Q: How can a binder grip a patch of azurin where greasy side chains lie among exposed backbone groups and a few charges?

A: It has to cover the nonpolar surface while offering partners to any polar groups it shields from water. All structures and binding outcomes here are computational estimates, and none has been measured.

Q: The target, azurin from Alcaligenaceae, is: MIRTSIHYGLALIVAGLVLTSAPTTAHAQACNAVVQSDDALRYTPQTIEVPRSCKDFTVTLTHSGRLPVLAMGHNWVLAKQSDMAGVARTGMLAGAAQDYIDPADRRVIAHTKVIGGGQAASVSFSVSALQPEETYAFFCTFAGHSPVMQGTLVLK

The starting design, a 64-residue minibinder, is: MYWNGRPRTPEEERRMDRLYAEQERLQLELTRLAREGKATPRITKIFEKAAQSIDAQMQELLNQ

Predicted starting complex, target first:
């Protein structure tokens, strides 16, 4: 007794090589930066490029060190590079109680509070405060830090 | 430059500059100790107190 052959039709699966092009991520320039600081008086990175397309720019300062704010405090202070030394001096005179910033210092474009190891702080500022041909400095005004703890910021 | 509504004397300016230099030296020394793994809590507190003493001298000078 022979019952019925089932014909399995050979389906030719043409495995077409689908080259899924990964979406080319257009490099949208971010309107923010993270700046790391530490117990060695360093910023990383030491250069910030602000896109002209940004309306506002946000900086987040982190402190990866272990030392407390009263011993190794850091802020992030933005001014014209030519104003850095004067802002740092006025900030030291303002003292710890004012986060080493004189609130009347018109040369300060933006600043964070002072943070210690394991802390973070953020500030946002209007990109309209920047000029294309000008060089800006960012620096720490905590007493004694600015001579080595500084970087540059430019409008692109 | 003016402090407390009056012009600074050259001596007052020199005293303030020395206090600035002391704070800078203090911070560079603490940074050196931190890199060497020697910034213990006890040593760090000594540096905090020294920095506070220098700041107090700056505030005294500003209020003369």

Is the binder predicted to hold more tightly if we mutate its Thr31 to Phe?

A: No, predicted binding is far weaker. Thr31, in the binder's first helix, rests against azurin's Ala40 and Leu41. With Phe, no reliable bound arrangement emerges, perhaps because the ring lacks room. The start remains the current lead.

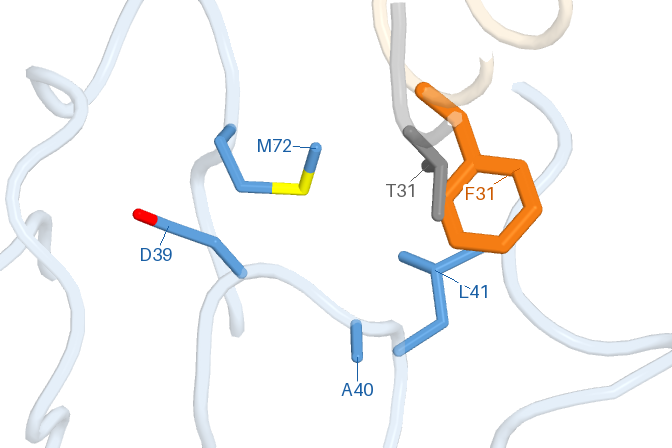
Thr31 to Phe, with the old side chain gray, the new one orange, and azurin's Asp39, Ala40, Leu41 and Met72 blue. Each close-up shows one of several predicted models, with close polar atoms joined by dashes; the text counts only contacts that most of the models share.

Q: Should we expect an improvement from Thr44 to Val?

A: No, expect no meaningful change. Both similarly shaped side chains meet azurin's Pro68 from the second helix, so the hydroxyl seems dispensable.

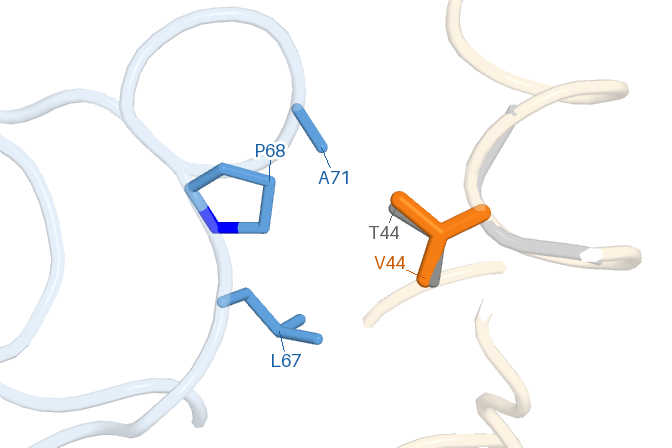
Thr44 to Val, with azurin's Leu67, Pro68 and Ala71.

Q: Is Gln27 to Met an improvement or a regression?

A: A large predicted regression. In the first helix, Gln27 touches azurin's Phe142 and His145 and hydrogen-bonds to that histidine and the target's Ala71 backbone. Met lacks the amide behind those bonds, which may be why this design cannot be placed confidently.

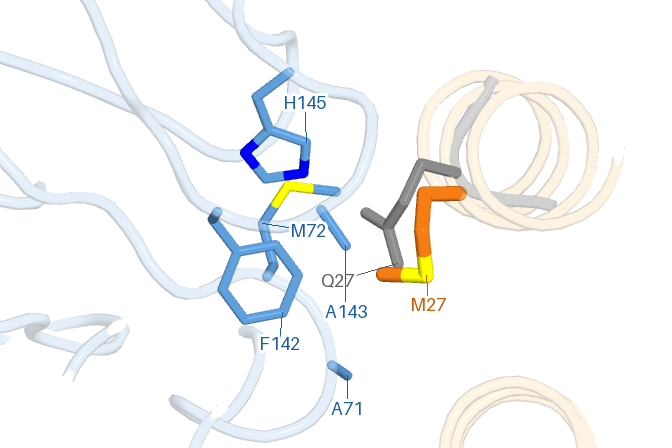
Gln27 to Met, overlaid on the earlier design's pose, with azurin's Ala71, Phe142 and His145.

Q: Does Thr31 to Ala leave binding better or worse?

A: Far better, by prediction, and this design becomes the current lead. Ala keeps the contacts with azurin's Ala40 and Leu41. Meanwhile, binder Leu28 gains target Val148, and binder Glu24 shifts from target Gly144 to Pro147. A smaller side chain plausibly lets the helix settle more snugly.

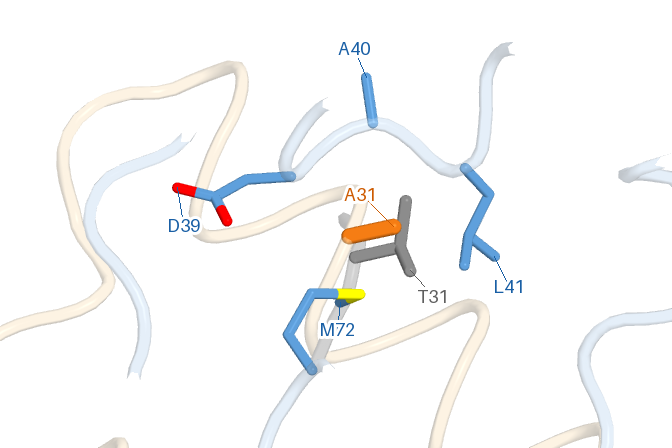
Thr31 to Ala, with azurin's Asp39, Ala40, Leu41 and Met72.

Q: Would you expect Ala31 to Ile to help the binder engage?

A: No, it should hinder engagement severely. Ala fits against azurin's Ala40 and Leu41, whereas the Ile design finds no convincing placement. The branched side chain probably crowds this spot, and Ala stays.

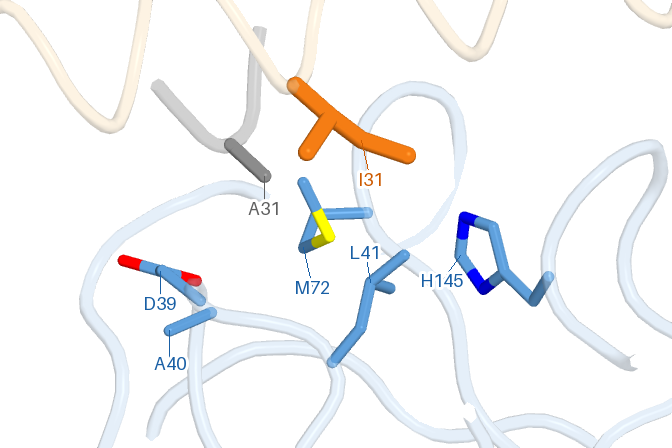
Ala31 to Ile, with azurin's Ala40, Leu41, Met72 and His145.

Q: Does the Met58 to Arg design bind more tightly than the current lead?

A: No, predicted binding is essentially unchanged. This second-helix position trades azurin's Met92 for Leu93 and Gly95. Arg hydrogen-bonds to the target's Leu93 backbone, but binder Gln59 loses its own bond there. Despite additions elsewhere, including a salt bridge from binder Glu13 to target Arg89, gains and losses seem to cancel.

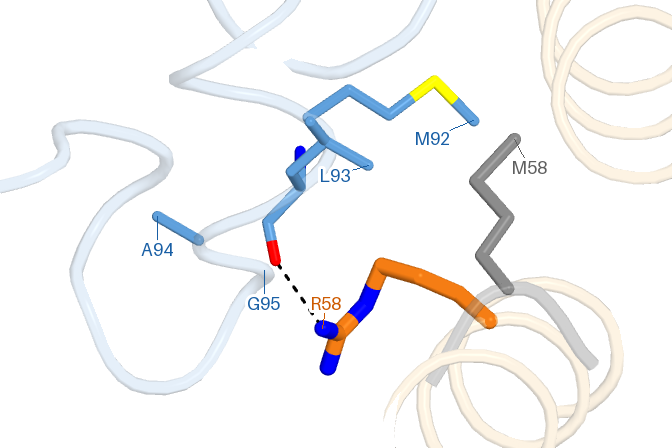
Met58 to Arg, with azurin's Met92, Leu93 and Gly95.

Q: If we mutate Leu30 to Phe, should the binder improve?

A: No, expect much the same binding. From the first helix, either residue covers azurin's Leu67, Ala71 and Met72. This nonpolar patch apparently accepts a ring without rewarding it.

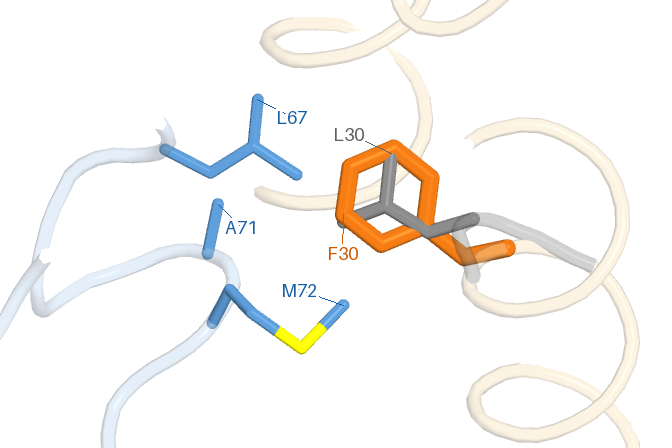
Leu30 to Phe, with azurin's Leu67, Ala71 and Met72.

Q: Is Gln52 to Arg a step forward or back?

A: Neither; it is predicted to perform on par. Gln52, in the second helix, only grazes azurin's Leu70, and Arg finds no lasting partner, suggesting a peripheral position.

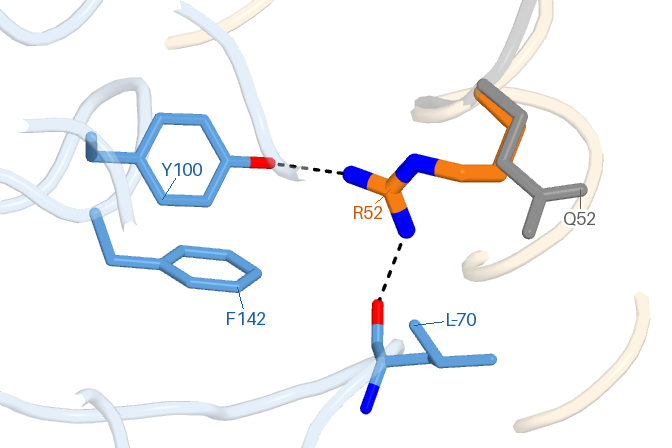
Gln52 to Arg, with azurin's Leu70, Tyr100 and Phe142.

Q: Tell me whether Gln23 to Gly makes binding better or worse.

A: Neither; modelled binding looks about equal. Gln23 lies against azurin's Met92 and Ala143 from the first helix, while Gly merely brushes its Ala143 and Gly144. New interactions may compensate, including binder Glu13 pairing with target Arg89 and binder Gln27 bonding to the target's Ala71 backbone.

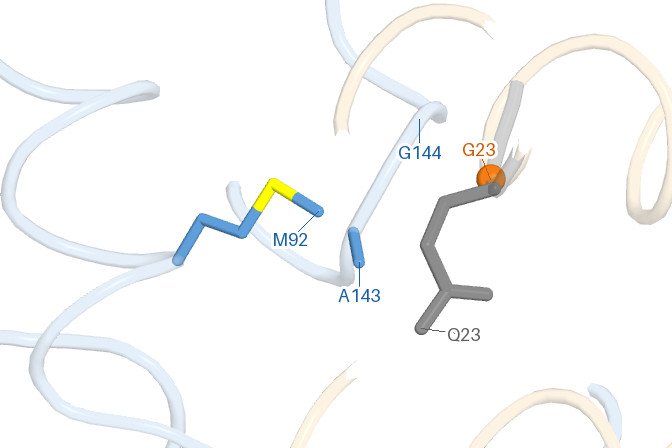
Gln23 to Gly, with azurin's Met92, Ala143 and Gly144.

Q: Would Glu24 to Ser help engagement?

A: No, it is expected to hinder it. Glu24 reaches from the first helix to azurin's Pro147, but Ser only skims the target's Gly144, and binder Gln23 loses target Met92. Ser is probably too short to cover this loop.

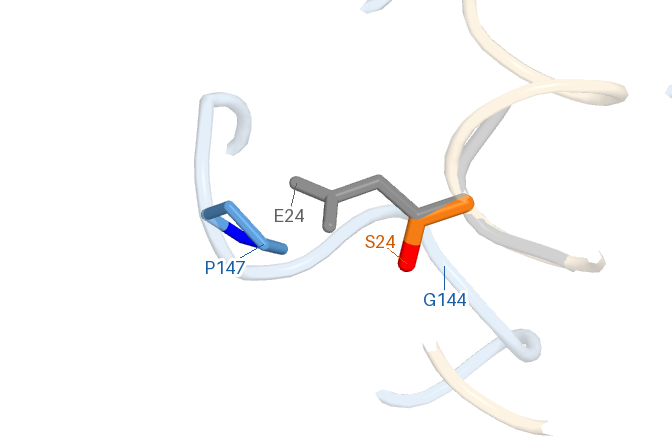
Glu24 to Ser, with azurin's Gly144 and Pro147.

Q: Does Met16 to Ile give tighter binding?

A: Yes, predicted binding is tighter, and this design, which retains Ala31, becomes the current lead. Met16, in the first helix, contacts azurin's Leu93; Ile contacts its Arg89 too. Binder Glu13 gains a salt bridge and a backbone hydrogen bond with that arginine, although binder Arg8 brings a like charge close. Ile may seat this end of the helix better.

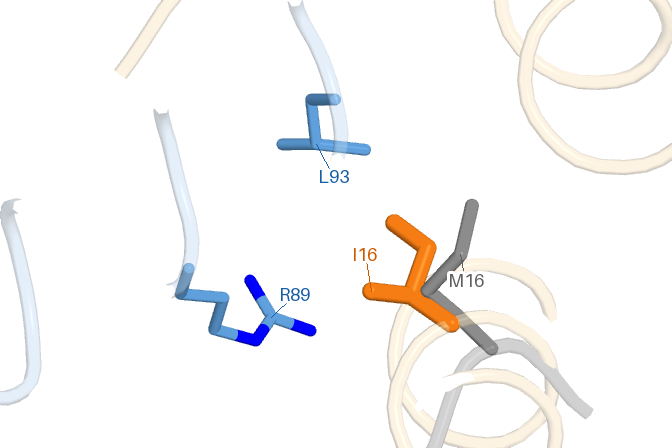
Met16 to Ile, with azurin's Arg89 and Leu93.

Q: Should we expect Leu30 to Ser to improve on that?

A: No, expect a steep decline. Leu covers azurin's Leu67, Ala71 and Met72, whereas Ser loses the alanine and scarcely reaches the other two. Binder Ala39 and Thr44 also lose target Leu67 and Pro68, respectively. A small polar residue likely leaves this greasy patch poorly covered.

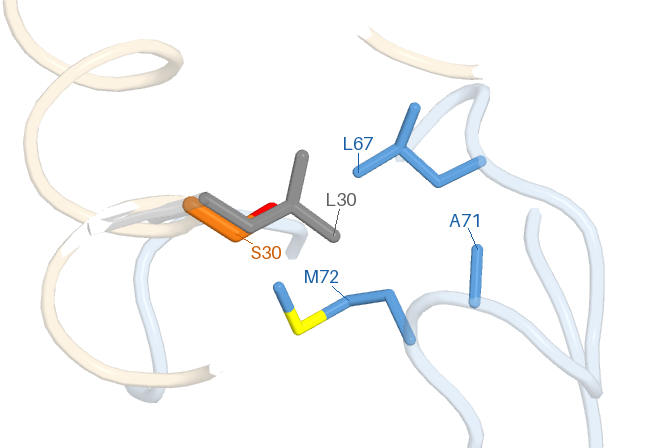
Leu30 to Ser, with azurin's Leu67, Ala71 and Met72.

Q: Is Leu62 to Met an improvement or a regression?

A: Neither, according to the prediction. Both residues touch azurin's Leu93 from the end of the second helix, so either hydrophobic shape seems adequate.

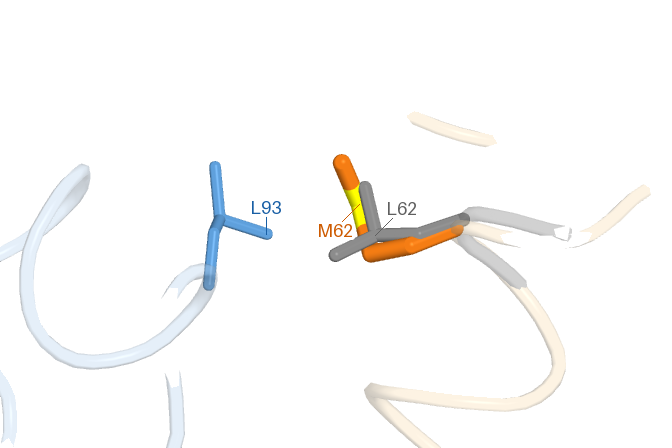
Leu62 to Met, with azurin's Leu93.

Q: Is binding better or worse with Leu28 to Ile?

A: Computed binding is about equal. This first-helix position gives up azurin's Val148 for a glancing contact with its Leu41, suggesting that the valine contact is not essential.

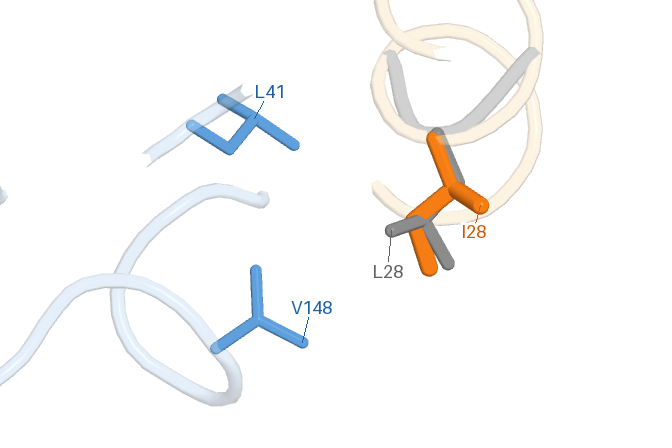
Leu28 to Ile, with azurin's Leu41 and Val148.

Q: With Ile16 in the binder, would you expect Ala31 to Ile to help?

A: No, it should hinder binding greatly. Ile keeps azurin's Leu41 but loses its Ala40. Binder Glu13 and Gln23 lose hydrogen bonds, and binder Glu24 leaves target Pro147, as though the extra bulk displaces the helix.

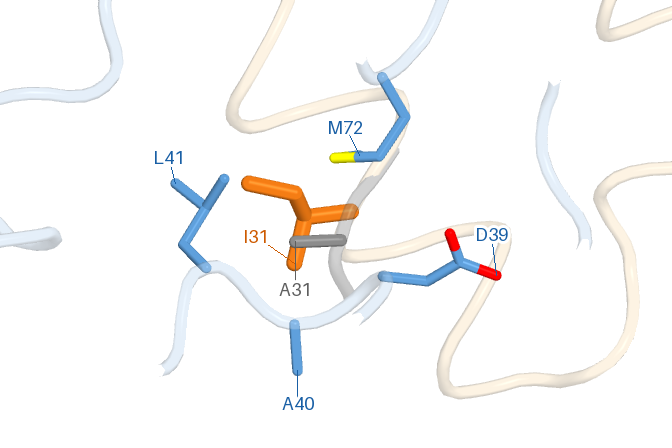
Ala31 to Ile, with azurin's Asp39, Ala40, Leu41 and Met72.

Q: Does the Glu24 to Arg design bind more tightly?

A: No, predicted binding hardly changes. Arg preserves the contacts with azurin's Gly144 and Pro147, though binder Gln23 loses its bond to the target's Ala143 backbone. Taken with Ser, this mutation suggests that reach matters more than charge here.

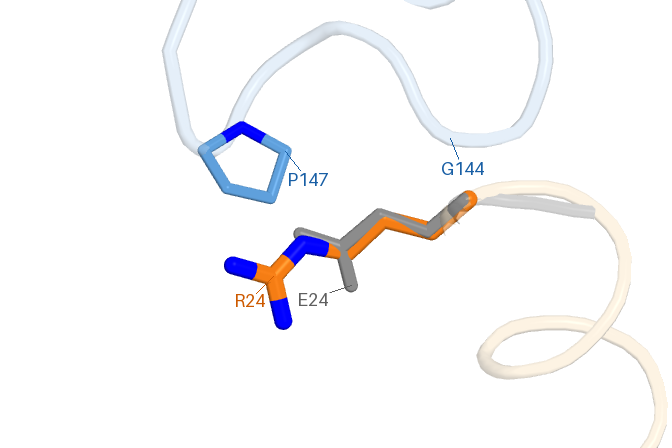
Glu24 to Arg, with azurin's Gly144 and Pro147.

Q: If we introduce Gln27 to Met into the current lead, should it improve?

A: No, expect a decline. Met still lies against azurin's Phe142 and His145, but the hydrogen bonds to that histidine and the target's Ala71 backbone vanish. Binder Gln23 and Asp55 also lose bonds to the target's backbone. Nonpolar contact alone appears insufficient.

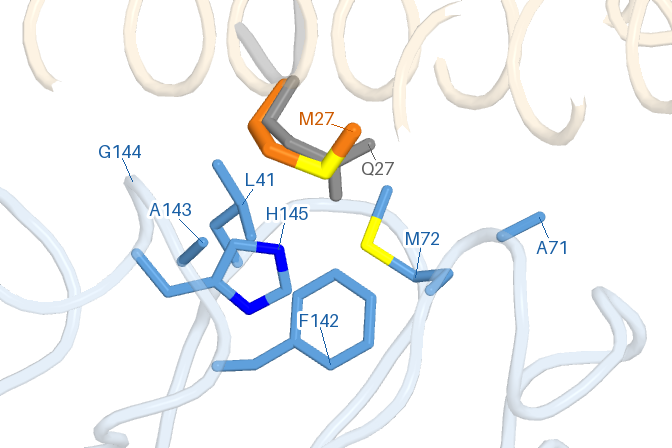
Gln27 to Met, with azurin's Ala71, Phe142, Ala143 and His145.

Q: Is Gln27 to His a gain or a loss?

A: A predicted loss. His also keeps azurin's Phe142 and His145 as neighbors and forfeits the same hydrogen bonds. Its ring is polar, but probably cannot position a donor and acceptor as the amide does.

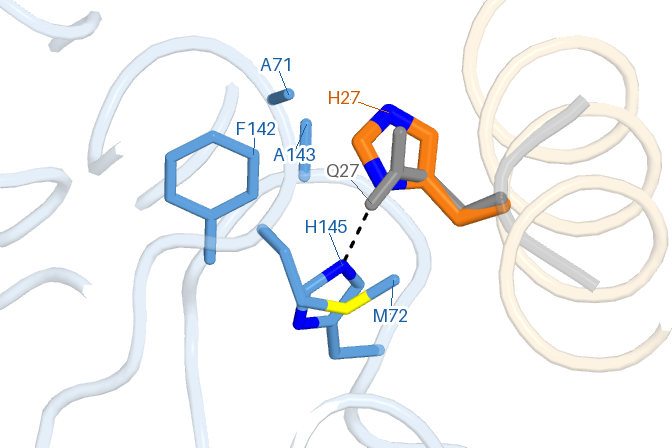
Gln27 to His, with azurin's Ala71, Phe142 and His145.

Q: Which design comes out best overall?

A: The one carrying Thr31 to Ala and Met16 to Ile, predicted to bind far better than the start, with a confidently modelled interface: MYWNGRPRTPEEERRIDRLYAEQERLQLELARLAREGKATPRITKIFEKAAQSIDAQMQELLNQ

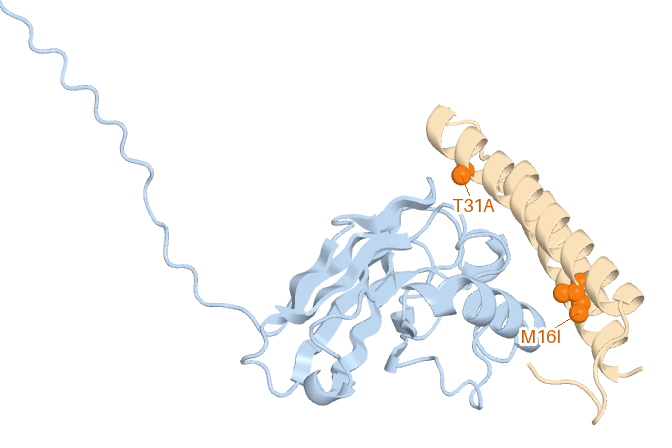
The final complex, with azurin pale blue, the binder pale orange, and its mutated side chains, Ile16 and Ala31, as orange spheres.

Q: What does this target want from a binder?

A: The predictions favor a closely seated first helix. On the binder, that means a small Ala at 31, a substantial hydrophobe such as Leu or Phe at 30, and Gln at 27 to hydrogen-bond with azurin's His145 and Ala71 backbone. They also favor a long side chain of either charge at binder position 24, and Ile over Met at 16, beside the salt bridges from binder Glu13 and Asp17 to target Arg89.

Binder positions 23, 28, 44, 52, 58 and 62 look more forgiving, though each is judged on one mutation. The changes to avoid, by these predictions, are adding bulk at 31, shrinking 24 or 30 to Ser, and giving up the amide at 27.